# Minibinder substitutions against a Caulobacteraceae BLUF domain-containing protein

Target sequence: MSTSPRTLHRLLYRSRQTPETAADLDFAVRQIIGTAIRCNREAGLTGLLLTAQGHFIQALEGNIDAVRGAYARISMDPRHHDLQIFSQGPAERRLFGEWNMCASSLAPSDKSILAVLDGKGDFNPKALTATSALRLLTTVADIQRRTALSALVG

Starting binder: MQKELIEFFLELFKMLEKKKGKDYSEIIKKLEKALNSEISDEEFQELVRAAKKAAFDAAGGDPYSLHAFILRNDPKLKKLFQEYVKKLNQ

Backbone model:
């Protein structure tokens, strides 16, 4: 959450999960999220982590120094490698401000989410552009919001 | 450049040898060689992957333990990590 007129920064990246991580992904994600929520709360960071086809795809938002520091820590995490930044720079508003970090997974069978990218349903994390990665992450975020709202009213 | 990350890992494993009493000489030799000669991007990625795995295991397989170890145990190690962070954002 921003509490003053500061430049908001957003960073989007992908990485490859190690085979060991992919083999026990639910456990790895729970550990990653536990750390991320604590660290991000202290640093004023928000974001979303997506797992798909042996990759992590993540957005981080907050003060520029905080985002850069978090990415450096993430780059040292041995559960993934081959990190590639899609984009980073100033952002007008938080797009994932509800979460210090939220995790979601994307199965090959999630055709409605995959159709957001190009309408063909095939998904390759390495083929994402900065624009398509952001669109994918915001689509997942919208679904998470609606799911949480439905649970509250249902 | 990757030089700052190699220097960081080199200092990390020297510290781990000292603190844990385990032999990390093989990865230390590889890191020293990489610091003093040109290596391909593929060789660098393989070395970094091995270094991250070994460091994680040495720290007890706990993401907090490795990060805390970096920040708390040695001013030189903390400085090298901060220099890596600085270059990472350039």
């Amino acid at each position: 959450m921003s509490t003053s007129p500061r430049t908001l920064h957003r960073l989007l990246y992908r990485s490859r999960q190690t085979p060991e991580t992919a083999a026990d992904l639910d456990f790895a994600v729970r550990q990653i999220i536990g750390t991320a929520i604590r660290c991000n709360r202290e640093a004023g960071l928000t974001g979303l982590l997506l797992t798909a086809q042996g990759h992590f795809i993540q957005a981080l938002e907050g003060n520029i120094d905080a985002v850069r520091g978090a990415y450096a820590r993430i780059s040292m995490d041995p559960r993934h490698h081959d990190l590639q930044i899609f984009s980073q720079g100033p952002a007008e508003r938080r797009l994932f401000g509800e979460w210090n970090m939220c995790a979601s997974s994307l199965a090959p069978s999630d055709k409605s989410i995959l159709a957001v990218l190009d309408g063909k349903g095939d998904f390759n994390p390495k083929a994402l552009t900065a624009t398509s990665a952001l669109r994918l992450l915001t689509t997942v975020a919208d679904i998470q919001r609606r799911t949480a709202l439905s649970a509250l009213v249902g | 450049m990757q030089k700052e990350l190699i220097e960081f890992f080199l200092e990390l494993f020297k510290m781990l040898e000292k603190k844990k009493g385990k032999d990390y000489s093989e990865i230390i030799k590889k890191l020293e060689k990489a610091l003093n000669s040109e290596i391909s991007d593929e060789e660098f990625q393989e070395l970094v992957r091995a270094a991250k795995k070994a460091a994680f295991d040495a720290a007890g397989g706990d993401p907090y333990s490795l990060h805390a170890f970096i920040l708390r145990n040695d001013p030189k190690l903390k400085k090298l990590f901060q220099e890596y962070v600085k270059k990472l954002n350039q």

All structures and binding outcomes here are computational estimates, and none has been measured.

## Design 1: Phe56 to Trp, Asn89 to Leu

With these two binder substitutions, the modelled interface improves greatly. The starting binder has no reliable placement, whereas Trp56, in helix 3, now lies against the target's Asp77–Pro78–Arg79 loop. Leu89, in helix 5, packs against target Arg68 and Tyr71 and forms a backbone hydrogen bond to target Gln88. Added nonpolar surface may anchor both sites, though the credit cannot be divided. This design becomes the incumbent.

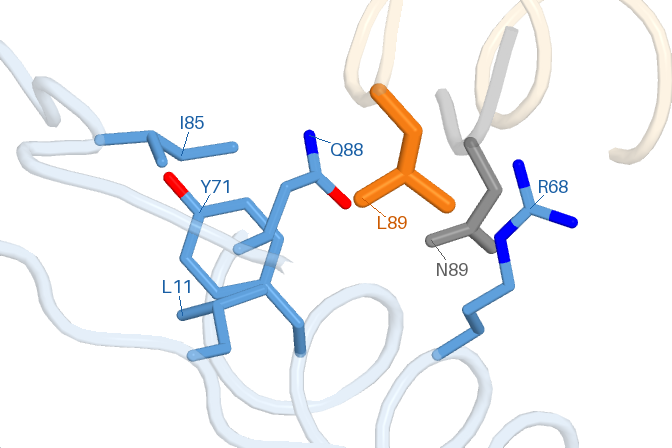
Asn89 to Leu near target Arg68, Tyr71 and Gln88, with the old side chain gray, the new one orange and target residues blue. Each close-up shows one of several predicted models, with close polar atoms joined by dashes; the text goes by what most predictions agree on, which may be fewer bonds.

## Design 2: Phe9 to Tyr, Arg49 to Asn, Phe81 to Trp

The predicted effect is negative. Trp81 keeps phenylalanine's contacts with target Ala72 and Met76, but Tyr9 in helix 1 only grazes that methionine, and binder Tyr84 stops packing against it. Asn49 gains just a faint contact with target His81. The enlarged aromatics may fit less well around Met76. The incumbent stays.

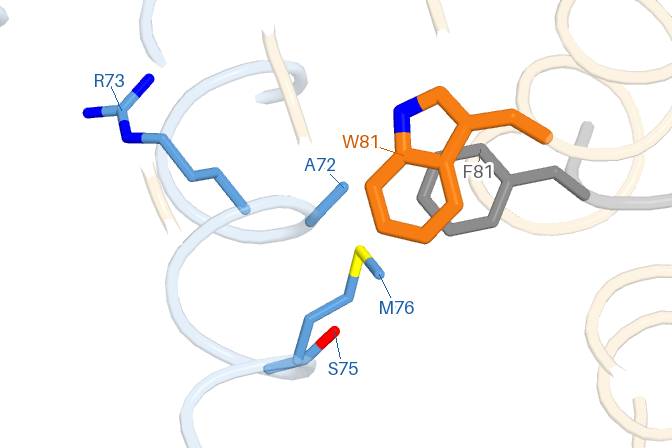
Phe81 to Trp beside target Ala72, Arg73, Ser75 and Met76.

## Design 3: Leu66 to Ile, Tyr84 to Asn

This pair is strongly disfavored by the calculation and is dropped. In the incumbent, both residues pack against target Met76, and Tyr84 also hydrogen-bonds to target Ser75. The variant cannot be placed reliably. Asparagine probably lacks the ring's reach, and isoleucine's branching may also disturb helix 4.

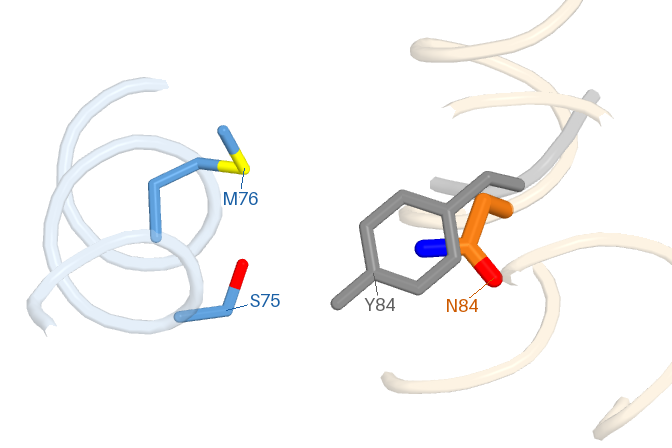
Tyr84 to Asn beside target Ser75 and Met76.

## Design 4: Gln45 to Glu, Val85 to Leu, Leu88 to Ile

The result is inferior by the score. Leu85 meets target Ala72 as valine did, while Ile88 keeps target Tyr71 but loses Ser75. Glu45 gives up a marginal contact with target Asp82, perhaps through charge repulsion, and binder His67 picks up target Gly69. These modest shifts identify no single cause. The incumbent is retained.

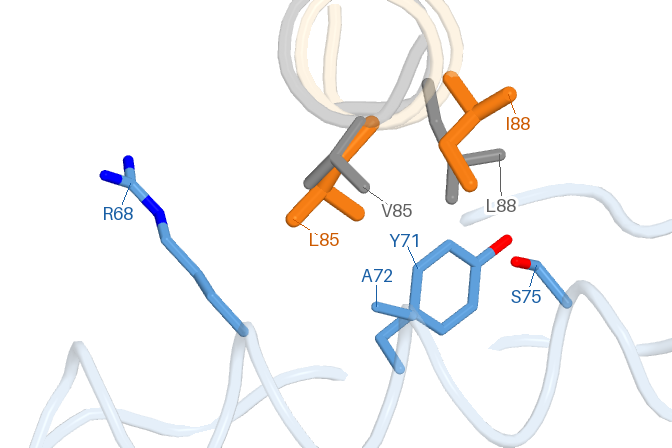
Leu88 to Ile and Val85 to Leu near target Arg68, Tyr71, Ala72 and Ser75.

## Design 5: Asp62 to Gln, Pro63 to Lys, Leu88 to Ile

Together these are predicted to be harmless but no help, so the incumbent stands. Gln62 trades one glancing contact, target Thr35, for others at Gln31 and Arg79. Lys63 loses proline's light contacts, and Ile88 again holds Tyr71 without Ser75. Binder His67 gains target Ala72, while Trp56 loses target Arg79 and Tyr64 loses target Cys39 and Arg73, suggesting that these lost contacts are not essential.

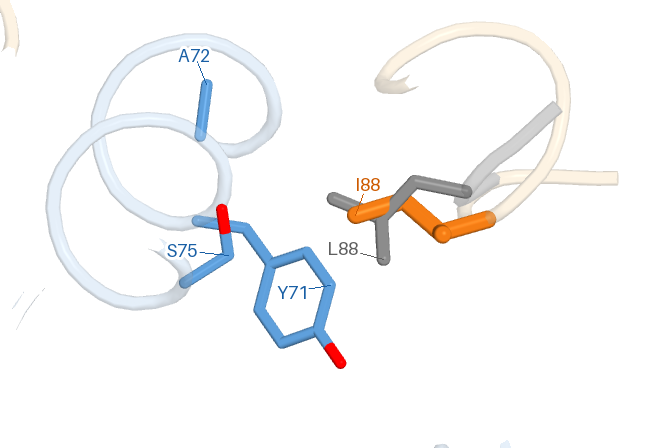
Leu88 to Ile beside target Tyr71, Ala72 and Ser75.

## Design 6: Lys53 to His, Tyr64 to Ile, Leu89 to Asn

The modelled interface deteriorates sharply, leaving no dependable pose, and the set is discarded. Lys53 only brushed target Pro78, whereas Tyr64 packed against target Cys39 and Arg73, and Leu89 against Arg68 and Tyr71. Restoring the starting polar asparagine is a plausible cause, but is not tested alone.

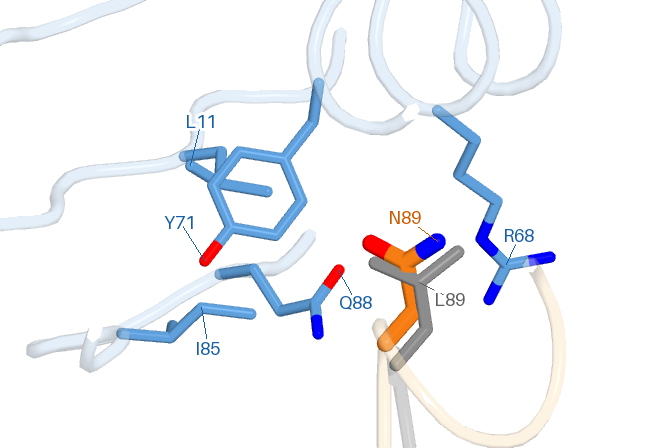
Leu89 to Asn near target Arg68, Tyr71 and Gln88.

## Design 7: His67 to Met

This single substitution is predicted to be helpful and yields the new incumbent. Histidine, in helix 4, packed against target Arg73, and methionine keeps that contact while also reaching target Met76. A flexible, nonpolar chain probably suits the arginine's aliphatic stem and the neighboring methionine better than a polar ring does.

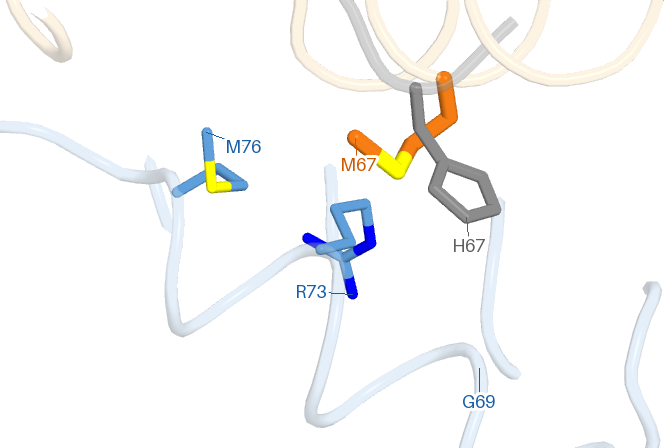
His67 to Met beside target Gly69, Arg73 and Met76.

## Design 8: Arg49 to His, Pro63 to His, Tyr84 to Ser

The calculation disfavors this combination. His49 firms up a contact with target Thr18. His63 extends proline's packing on target Arg73 to Thr35 and Asp77, also hydrogen-bonding to the latter. However, Ser84 loses the hydrogen bond to target Ser75, and binder Leu88 leaves target Tyr71. The losses along helix 5 seem to outweigh the gains, and the incumbent is unchanged.

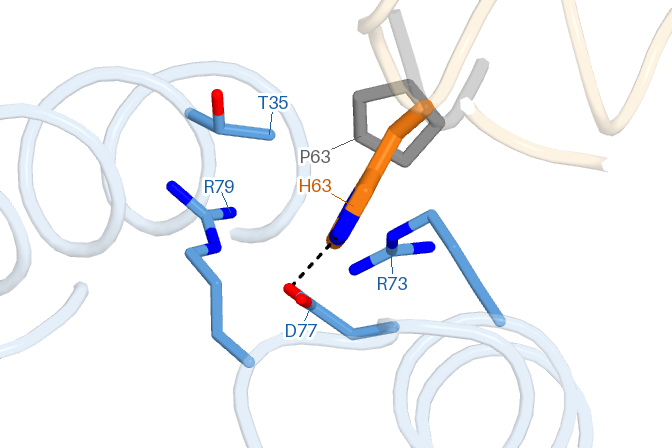
Pro63 to His among target Thr35, Arg73, Asp77 and Arg79.

## Design 9: Tyr24 to Leu, Tyr64 to Ile, Lys86 to Asp

The predicted effect is positive, and all three are carried forward. Lys86 had no steady partner, but Asp86 forms a salt bridge with target Arg68, a likely though unisolated source of the gain. Ile64 keeps target Thr35 while giving up tyrosine's packing on Cys39 and Arg73 and its hydrogen bond to Arg73. Binder Lys52 loses a hydrogen bond to the target's Asp77 backbone. Loop position 24 has no steady target contact either way.

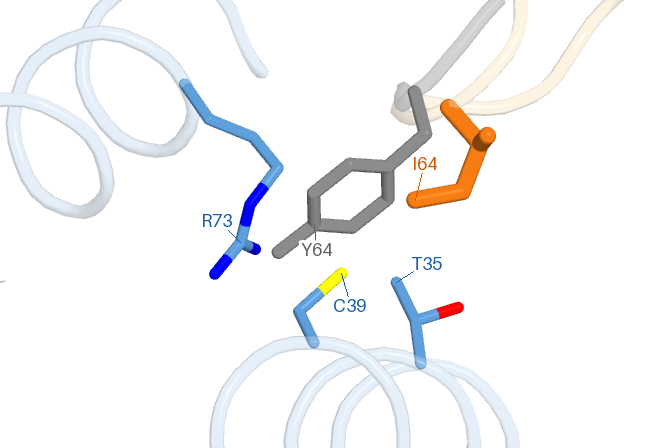
Tyr64 to Ile beside target Thr35, Cys39 and Arg73.

## Design 10: Lys19 to Glu, Arg49 to Asn

The score is essentially level, so neither is adopted. Position 19, in helix 1, stays clear of the target with either charge. The shorter Asn49 only skims target His81, against which arginine packed, and binder Met67 slips off target Met76 without apparent cost.

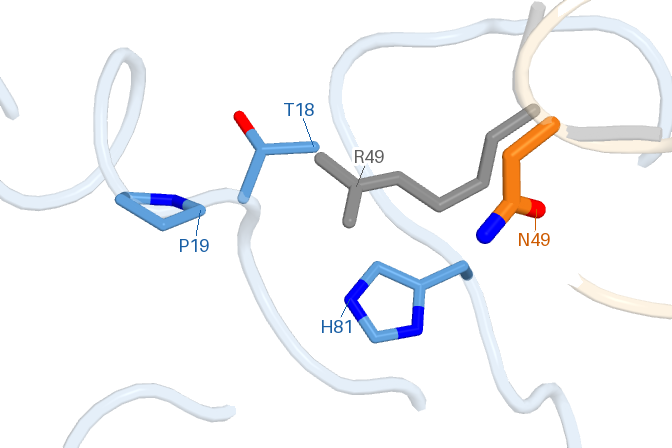
Arg49 to Asn near target Thr18, Pro19 and His81.

## Design 11: Trp56 to Leu

This substitution is predicted to be very harmful and is rejected. Tryptophan spanned target Asp77, Pro78 and Arg79, and with leucine the binder has no reliable placement. Hydrophobicity alone appears insufficient: this loop probably needs the broad, flat indole, a good stacking partner for proline.

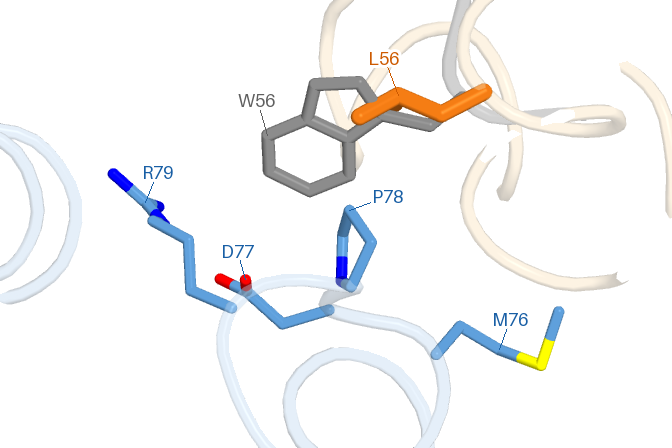
Trp56 to Leu beside target Met76, Asp77, Pro78 and Arg79.

## Design 12: Leu88 to Ile, Leu89 to Asn

This design is far inferior by the score, and the incumbent remains. Ile88 preserves contact with target Tyr71. Asn89 keeps the backbone hydrogen bond to target Gln88 but loses the packing on Arg68 and Tyr71. Hydrogen bonds regained by binder Lys52 and Tyr84 do not compensate. Since Ile88 was tolerated in design 5, the missing Leu89 side chain is the likelier cause.

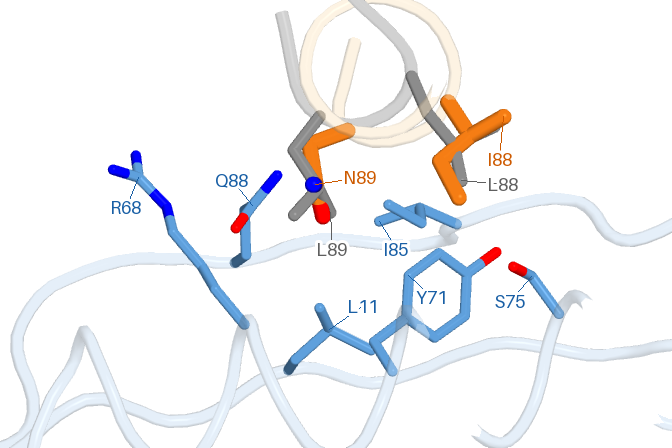
Leu89 to Asn and Leu88 to Ile near target Arg68, Tyr71, Ser75 and Gln88.

## Design 13: Phe81 to Val, Leu88 to Tyr, Leu89 to Gln

The predicted effect is strongly negative, with no trustworthy pose, and none is kept. Val81 removes the ring that covered target Ala72 and Met76. Bulky Tyr88 and polar Gln89 replace the leucines that lay against target Tyr71. Any of these could unseat helix 5.

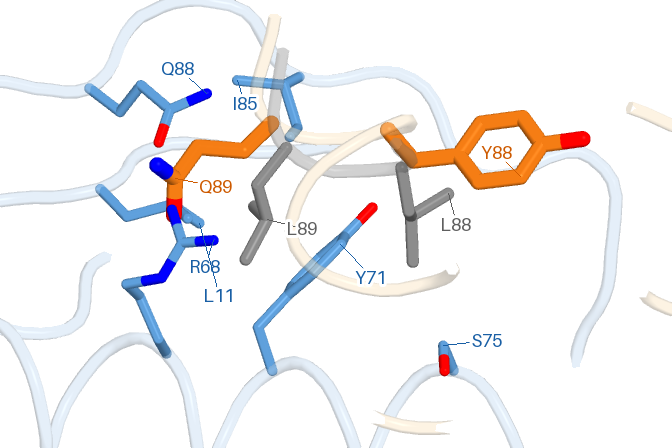
Leu89 to Gln and Leu88 to Tyr, laid onto the earlier design's pose, near target Arg68, Tyr71, Ser75 and Gln88.

## Design 14: Arg49 to Asn

On its own, this substitution is predicted to be neutral, leaving the incumbent in place. Packing against target His81 fades to a light touch, while binder Lys52 recovers its hydrogen bond to the target's Asp77 backbone. Arginine's contact here seems dispensable.

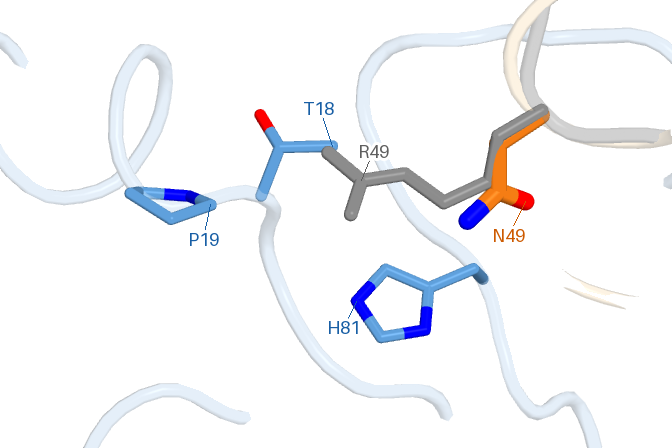
Arg49 to Asn near target Thr18, Pro19 and His81.

## Design 15: Phe13 to Ala, Val85 to Thr, Leu88 to Ile

The calculation favors this set, which becomes the incumbent. Thr85, similar in shape to valine, keeps target Ala72, and Ile88 now packs against both Tyr71 and Ala72. Binder Tyr84 recovers its hydrogen bond to target Ser75 and its packing on Met76. Position 13 has no steady target contact before or after. Helix 5 may sit more snugly, but Ile88 accompanied no gain earlier, so the credit stays with the combination.

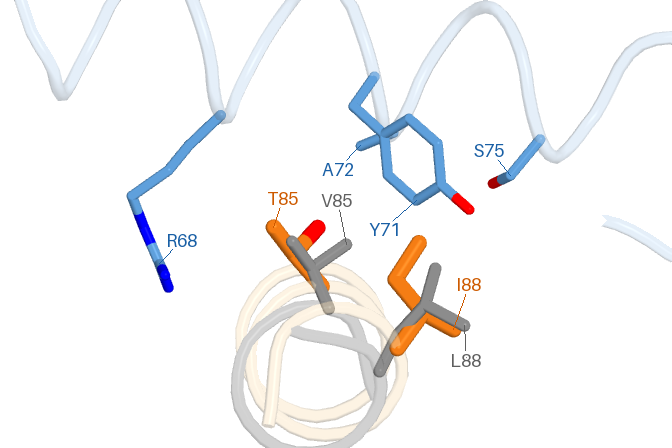
Leu88 to Ile and Val85 to Thr near target Arg68, Tyr71, Ala72 and Ser75.

## The final design and what the target wants

Design 15 is the best overall, with a confidently modelled interface far superior to the start by the score. It accumulates the substitutions of designs 1, 7, 9 and 15.

Final binder: MQKELIEFFLELAKMLEKKKGKDLSEIIKKLEKALNSEISDEEFQELVRAAKKAAWDAAGGDPISLMAFILRNDPKLKKLFQEYTDKILQ

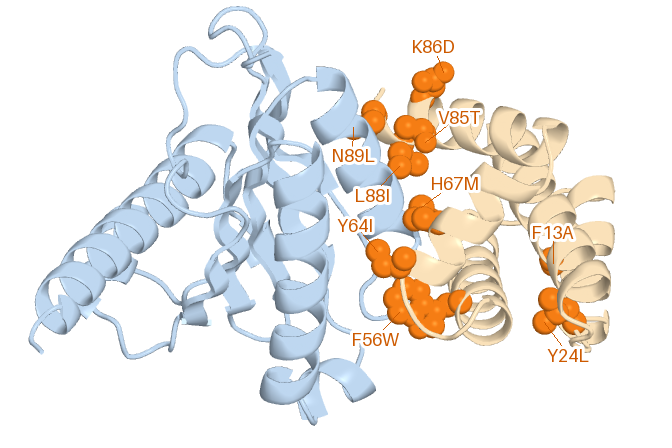
The final complex, with the target pale blue, the binder pale orange and side chains that differ from the start as orange spheres.

The predictions favor nonpolar coverage of the target's helical surface from Arg68 to Met76 and of the loop that follows. The clearest preferences are tryptophan at binder position 56, across that loop, and leucine at 89, against target Arg68 and Tyr71. Target Met76 gathers binder Phe8, Phe9, Lys52, Leu66, Met67, Phe81 and Tyr84, with methionine favored over histidine at 67.

On less direct evidence, the calculations favor tyrosine at binder 84 to reach target Ser75, an acid at 86 opposite target Arg68, and compact branched residues at 85 and 88 over target Ala72 and Tyr71. Binder positions 49 and 62 to 64 appear more permissive.

The predictions argue against replacing Trp56 with a smaller aliphatic residue, putting a polar amide at 89, or shortening Tyr84. Every design that did so was disfavored, even when it gained hydrogen bonds elsewhere.